# Fitting a helical minibinder to single-stranded DNA-binding protein

This site on single-stranded DNA-binding protein poses a mixed chemical problem. Its strands display aromatic rings among charged and polar side chains, and its loops are largely polar. A helical binder, here 79 residues long, has to cover the rings without leaving their polar neighbours short of partners.

All structures here are computed rather than measured, as is every verdict on binding.

Target sequence: MSLLLKGKFLGARNREFTNTQGSYSFYELGVENLRPDGWGGQQSVQTAVRIPKKFVDAGIIDKFQRLVGKNVLVPVWVDAYSGKNGAQVQITLESDVIDILPDQK

Starting binder: GDEELIEEASEFLEKILKSMFGEEEAKKIIKKFRKIAKKNPNSKAAKFALSMYEKGSEFGSSEEAVEAIFTFLDILAKQ

The two are predicted to dock like this:
Amino acid sequence: MSLLLKGKFLGARNREFTNTQGSYSFYELGVENLRPDGWGGQQSVQTAVRIPKKFVDAGIIDKFQRLVGKNVLVPVWVDAYSGKNGAQVQITLESDVIDILPDQK
Amino acid sequence: GDEELIEEASEFLEKILKSMFGEEEAKKIIKKFRKIAKKNPNSKAAKFALSMYEKGSEFGSSEEAVEAIFTFLDILAKQ
Repeated sequence: MSLLLKGKFLGARNREFTNTQGSYSFYELGVENLRPDGWGGQQSVQTAVRIPKKFVDAGIIDKFQRLVGKNVLVPVWVDAYSGKNGAQVQITLESDVIDILPDQK
Repeated sequence: GDEELIEEASEFLEKILKSMFGEEEAKKIIKKFRKIAKKNPNSKAAKFALSMYEKGSEFGSSEEAVEAIFTFLDILAKQ
């Protein structure tokens, strides 16, 4: 069973680092939600979703451009990697099928 | 002891590295780390890995976690 992350699709970006031992990179996509700020306004909350290399190699990044700005459902998997005093949480794209939702009025 | 904590940190980091870069790359990185830490448990690489394991990195979106991983990779390259 997958979880669905609902929000405004922000696009994808590459995160990259290079040193004398090699080049390391990964892609992530962003989803925006608006939350109350406690003063009668709203604040943007952005969720990063890791894109597994298998989807990048299949060309999914090029398909994401058409989704920018749209309200979407992103299928995700959530992992937690336990450290000694806390956990690293990772949200990962489960499928290359992202549904576009109709505009809300 | 230090050896047990270093192995726990290695396992923690390998899971994160696998999620970021894939299993093959994660195994290469962790193999190098284990070699360094076995020779010198007080190396900068070993101390940084233990610090990451102790904090458990941050919860959620984790710009800090990504930057910590990149710092770790830089430390390994200088060993």

At the start, binder helix 1 lies against target Y81, Q88 and F26, helix 2 meets target Y24 and Q21, helix 3 touches the target's G83–N85 loop, and helix 4 reaches target R13, R15 and F17. Each variant is made from, and compared with, the incumbent, the best design so far. Substituted positions are always the binder's.

## Helices 1 and 2 and the target's tyrosines

The first variant combines F to S at position 12, K to M at position 15 and K to A at position 55. Predicted binding suffers, and the starting design stays. Binder F12 and K15 originally rest on target Y81, with F12 also reaching target S82, G83 and Q88, while binder K55 has no steady partner. The variant cannot be placed reliably. Losing the ring is a plausible cause, though not isolated here.

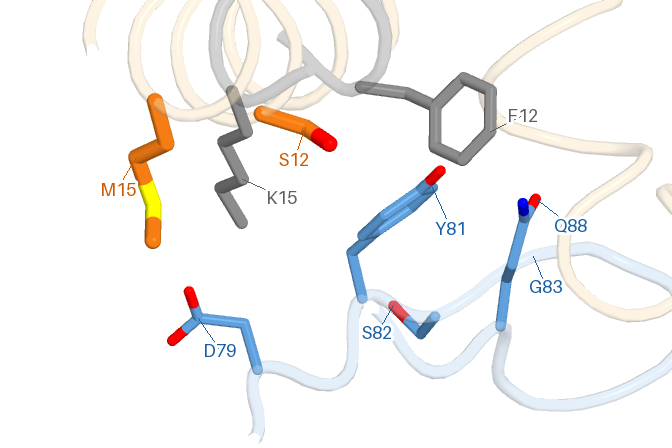
F to S at position 12 and K to M at position 15 near target Y81 and Q88, with old side chains gray, new ones orange and target residues blue. Here and below, any dashes link polar atoms that lie close in one sampled model; the discussion ignores those that don't recur across predictions.

Next come S to N at position 19, E to Q at position 25 and I to V at position 29. The takeaway is that predicted binding improves, making this the incumbent. Where serine only grazed the surface, binder N19 hydrogen-bonds to target R50, Q90 and T92. Binder Q25 adds a hydrogen bond to the backbone of target S23, and positions 25 and 29 both stay against target Y24. The amides, able to donate and accept hydrogen bonds, probably help, but the credit is shared.

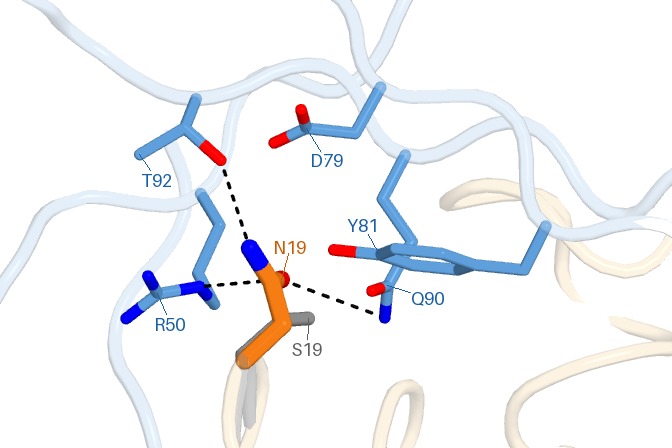
S to N at position 19, among target R50, Q90 and T92.

## The ends of helix 4

Swapping A to G at position 77 is expected to make a stronger binder, and the substitution is kept. Alanine rests on target N19, whereas glycine makes a backbone hydrogen bond to target T20. Removing the methyl group may free the helix end to approach this target loop.

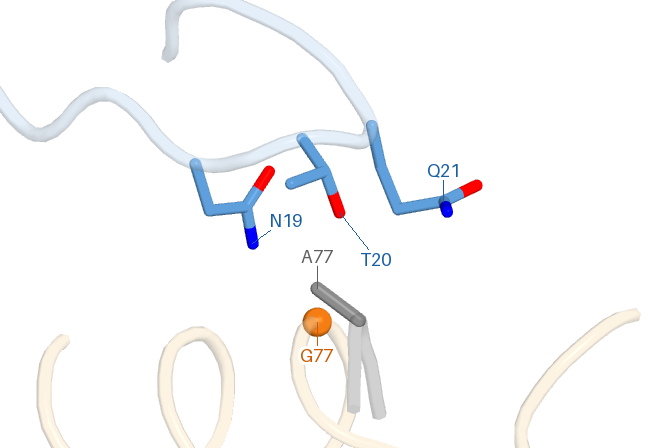
A to G at position 77, beside target N19, T20 and Q21.

From what the model says, S to G at position 62 likely has little effect on binding, so the incumbent stands. Serine only brushes target A48 and glycine has no consistent contact, suggesting there is little to lose.

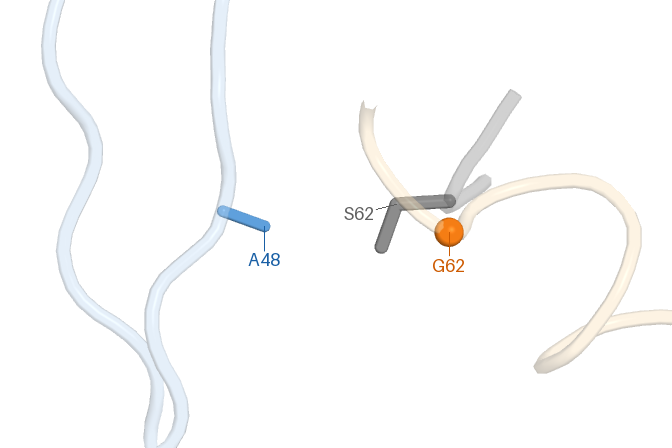
S to G at position 62, near target A48.

The variant with K to R at position 32, G to A at position 56 and E to D at position 63 is classed as affinity-enhancing in prediction, and becomes the incumbent. Binder A56 settles against target A87, which glycine scarcely reached. Position 32 still touches target Q21, and position 63 keeps its salt bridges to target R13 and R15, near the like charge of target E28. Closer loop packing may contribute, although hydrogen bonding to target Q90 and N85 is reduced.

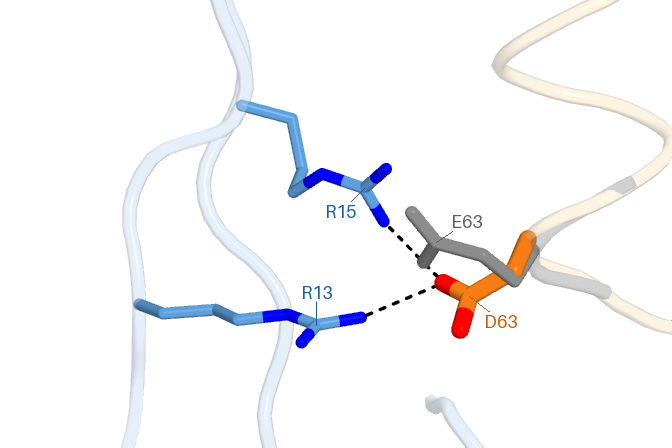
E to D at position 63, facing target R13 and R15.

## The aromatic patches and their rims

Together, N to Y at position 19, F to L at position 21 and F to M at position 70 seem to diminish predicted affinity greatly. No dependable complex emerges. In the incumbent, binder N19 hydrogen-bonds to target R50 and T92, binder F21 covers target Y24–F26, and binder F70 covers target R15–F17. Disturbing any of these could account for the loss.

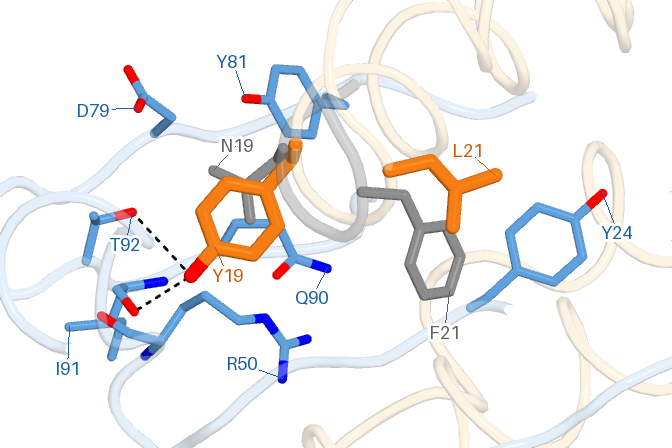
N to Y at position 19 and F to L at position 21, with target Y24, R50, Q90 and T92.

As for F to Y at position 12, modelled binding suffers severely. Binder F12 fits against target Y81, S82, G83 and Q88, but the tyrosine variant finds no convincing placement. Only a hydroxyl is added, which suggests that this niche lacks either room or a polar partner for it.

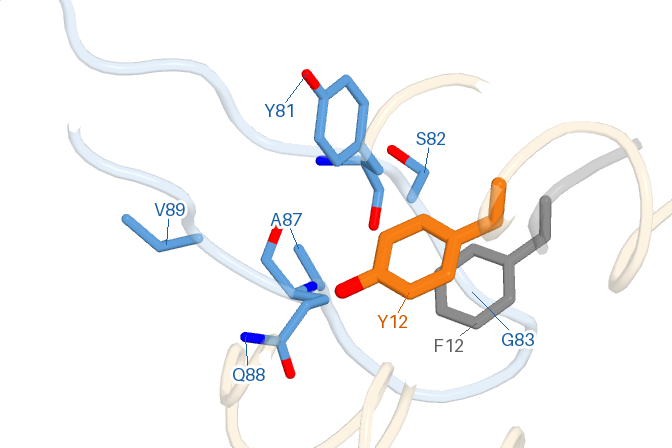
F to Y at position 12, laid onto the earlier design's pose beside target Y81, S82, G83 and Q88.

The takeaway for D to N at position 74 is that predicted binding deteriorates sharply. Binder D74 lies against target F17, and with asparagine the binding geometry becomes uncertain. The side chains are similar in size, so charge may matter, but the contacts do not explain the result.

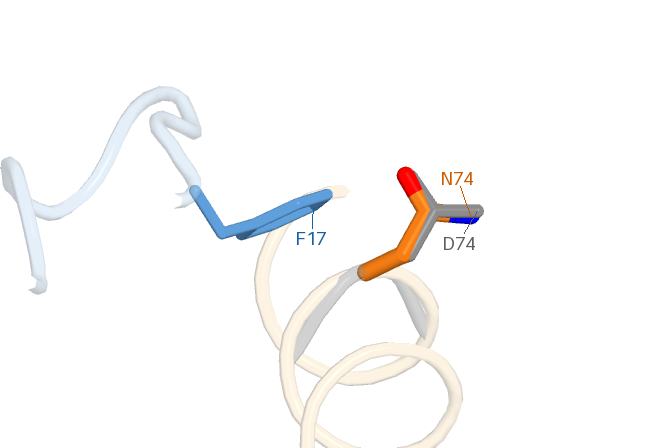
D to N at position 74, laid onto the earlier design's pose beside target F17.

Introducing Q to G at position 25, V to L at position 29 and D to E at position 74 is expected to leave a far weaker binder. Binder Q25 and V29 normally meet target Y24, and binder D74 meets target F17; the variant has no trustworthy structure to compare. Glycine removes the side chain that bonds to target S23 and can loosen a helix, while the other substitutions add bulk.

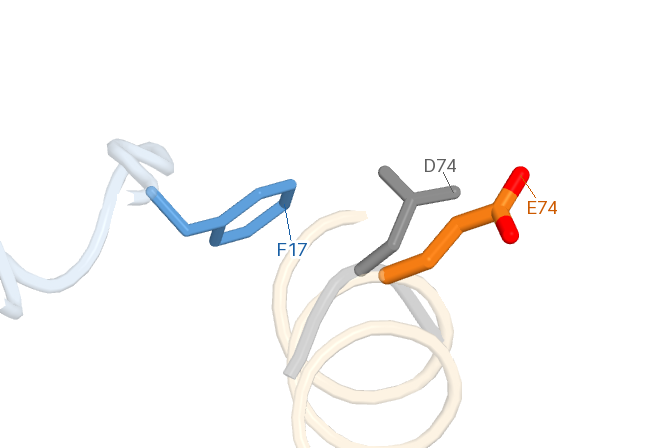
D to E at position 74, overlaid on the earlier design's pose near target F17.

According to the model, R to S at position 32 likely diminishes binding greatly. Binder R32 leans on target Q21, as lysine did before it, whereas the serine variant cannot be docked with confidence. A long, positively charged side chain may be needed here. The incumbent is unchanged.

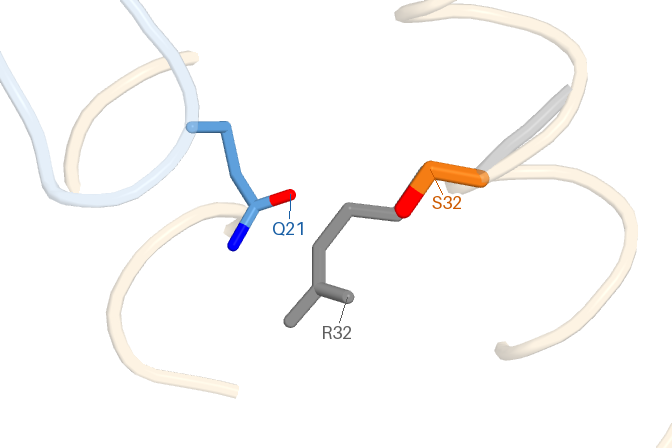
R to S at position 32, overlaid on the earlier design's pose near target Q21.

## Along target K84 to Q88

Combining S to G at position 57, F to E at position 59 and A to L at position 65 earns a computed classification of affinity-enhancing, and all three carry forward. The old residues hardly reach the target. Now binder G57 pairs backbone to backbone with target A87, and binder A56 trades its packing there for a similar bond to target G86. Binder L65 rests on target Q88, while binder E59 has no steady contact. Glycine's flexibility and leucine's reach are both plausible contributors.

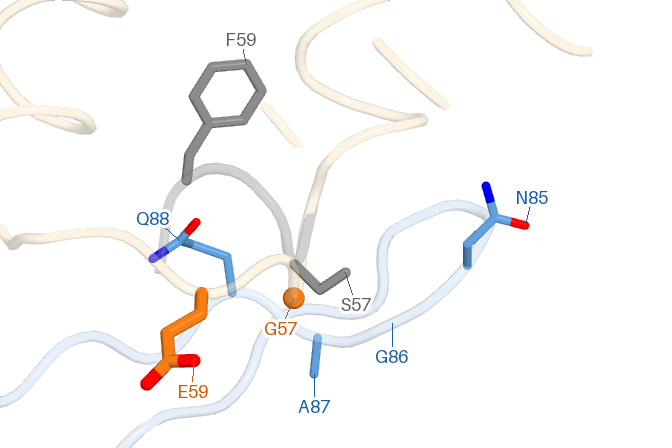
S to G at position 57 and F to E at position 59, alongside target N85, G86, A87 and Q88.

E to S at position 54 seems to leave predicted affinity intact, and the incumbent keeps glutamate. Serine gives up packing against target K84 but preserves the backbone hydrogen bond to target N85, so the side chain here appears to matter little.

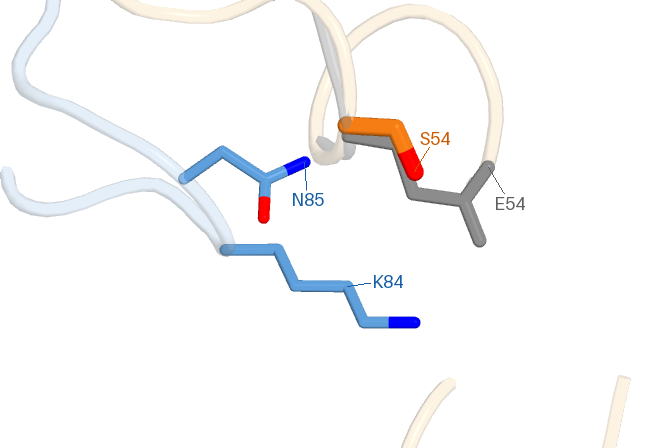
E to S at position 54, beside target K84 and N85.

## Across the strand faces

With Q to R at position 25, G to N at position 57 and D to L at position 74, computed binding suffers heavily. Position 25 loses target S23 and Y24, position 57 loses its backbone bond to target A87, and position 74 leaves target F17. The binder shifts, taking its F12 and I16 off target Q88. New hydrogen bonds elsewhere apparently fail to compensate.

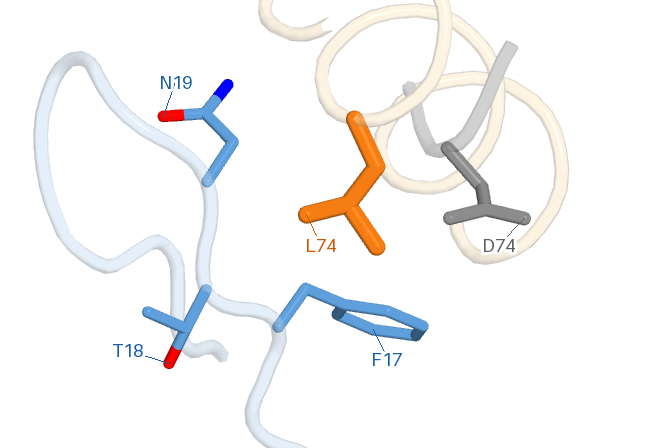
D to L at position 74, near target F17, T18 and N19.

For K to N at position 15, F to V at position 70 and L to I at position 73, the upshot is a steep fall in predicted binding. Position 15 still meets target Y81, but binder V70 retains only F17 of the target's R15–F17 stretch. Position 73 keeps its packing yet loses its backbone hydrogen bond to target N19, and binder E67 loses a salt bridge to target R15. These beta-branched residues may seat helix 4 less well.

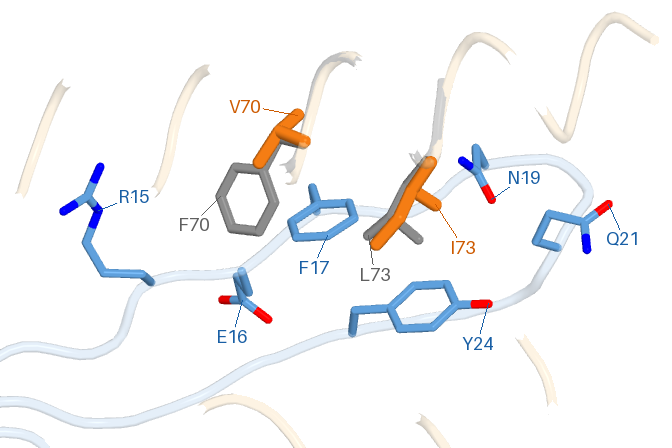
L to I at position 73 and F to V at position 70, with target R15, F17, N19 and Y24.

Bringing in Q to Y at position 25, R to H at position 32 and F to V at position 70 is predicted to give a much weaker binder. Binder Y25 merely skims target Y24 and lacks the bond to target S23, while binder H32 lets go of target Q21. Binder V70 meets target F17 and N19 but not R15 or E16. Both helices seem to lose their fit, and no single substitution can be blamed.

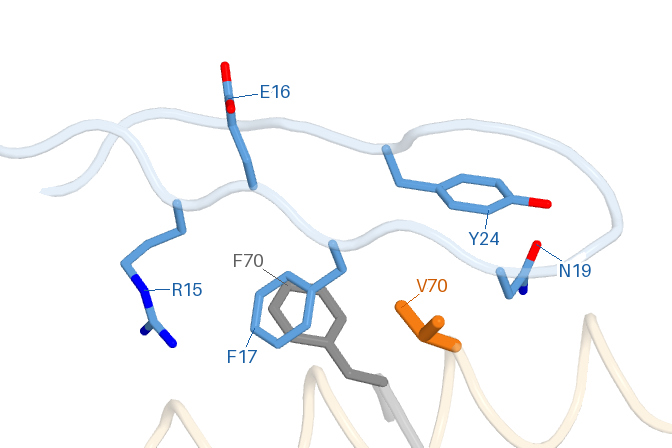
F to V at position 70, among target R15, E16, F17 and N19.

The model indicates that I to Q at position 16, M to E at position 20 and L to S at position 65 likely reduce binding by a wide margin. Binder Q16 keeps target Y81 but loses target Q88 and Q90, though binder S65 still touches target Q88. Binder E20 leaves target F26 for a hydrogen bond to target Y24 and a salt bridge with target R50. The pose moves, and binder N19 loses that arginine. The new polar contacts appear to be poor compensation for nonpolar packing.

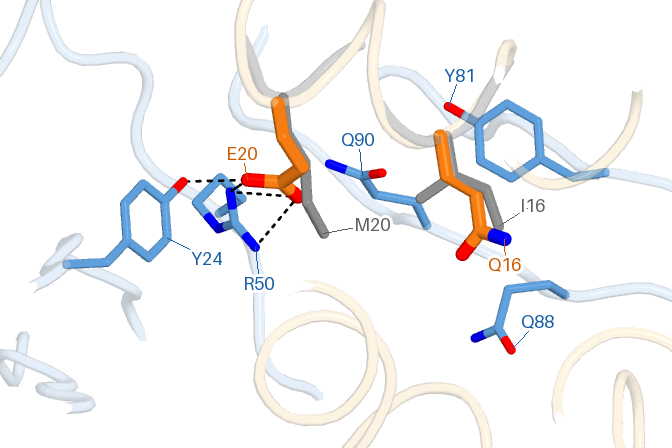
M to E at position 20 and I to Q at position 16, with the old binder laid onto the new pose near target Y24, R50, Y81 and Q88.

L to Q at position 5, F to H at position 70 and D to S at position 74 are together classed as strongly affinity-reducing in prediction. In the incumbent, binder L5 touches target K84, and binder F70 and D74 share target F17. The variant yields no reliable arrangement. Histidine's smaller, more polar ring may cover that patch poorly, but changing position 74 could be enough.

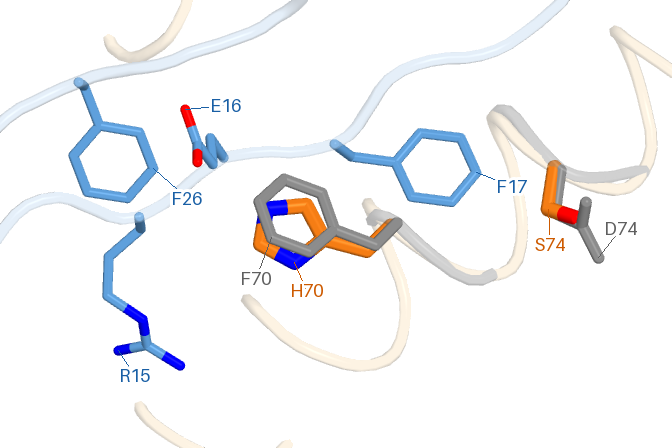
F to H at position 70 and D to S at position 74, laid onto the earlier design's pose near target R15, E16, F17 and F26.

## The whole interface

The best design is the incumbent that emerged with G57, E59 and L65, and it also carries the earlier N19, Q25, V29, G77, R32, A56 and D63. It is predicted to bind far better than the start, with a confidently modelled interface.

Final binder: GDEELIEEASEFLEKILKNMFGEEQAKKVIKRFRKIAKKNPNSKAAKFALSMYEKAGEEGSSDELVEAIFTFLDILGKQ

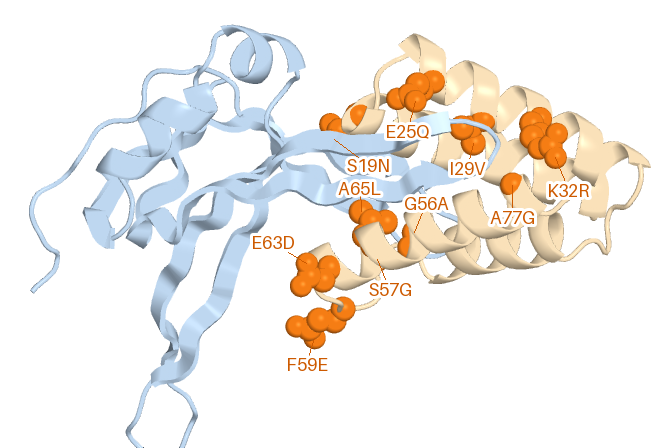
The final complex, with the target pale blue, the binder pale orange and side chains that differ from the start as orange spheres.

The predictions favor nonpolar cover for the target's strands: binder F12 and I16 on target Y81 and Q88, binder M20 and F21 on target F26, binder L65 on target Q88, and binder F70 and L73 on target F17. Of these, only F12 is tested alone, and even tyrosine is disfavored there.

Around this core, they favor hydrogen-bonding amides at binder positions 19 and 25, a long basic residue at 32, acids at 63 and 67 facing the target's arginines, and aspartate at 74. Glycine suits position 77, and possibly 57, where the backbone makes the contact. Positions 54 and 62 tolerate the smaller residues tried.

They argue against replacing binder F12 or D74 and against shortening binder R32. On the weaker evidence of combined substitutions, they also discourage giving up binder F70 or Q25, or turning the nonpolar core polar, even to gain a salt bridge.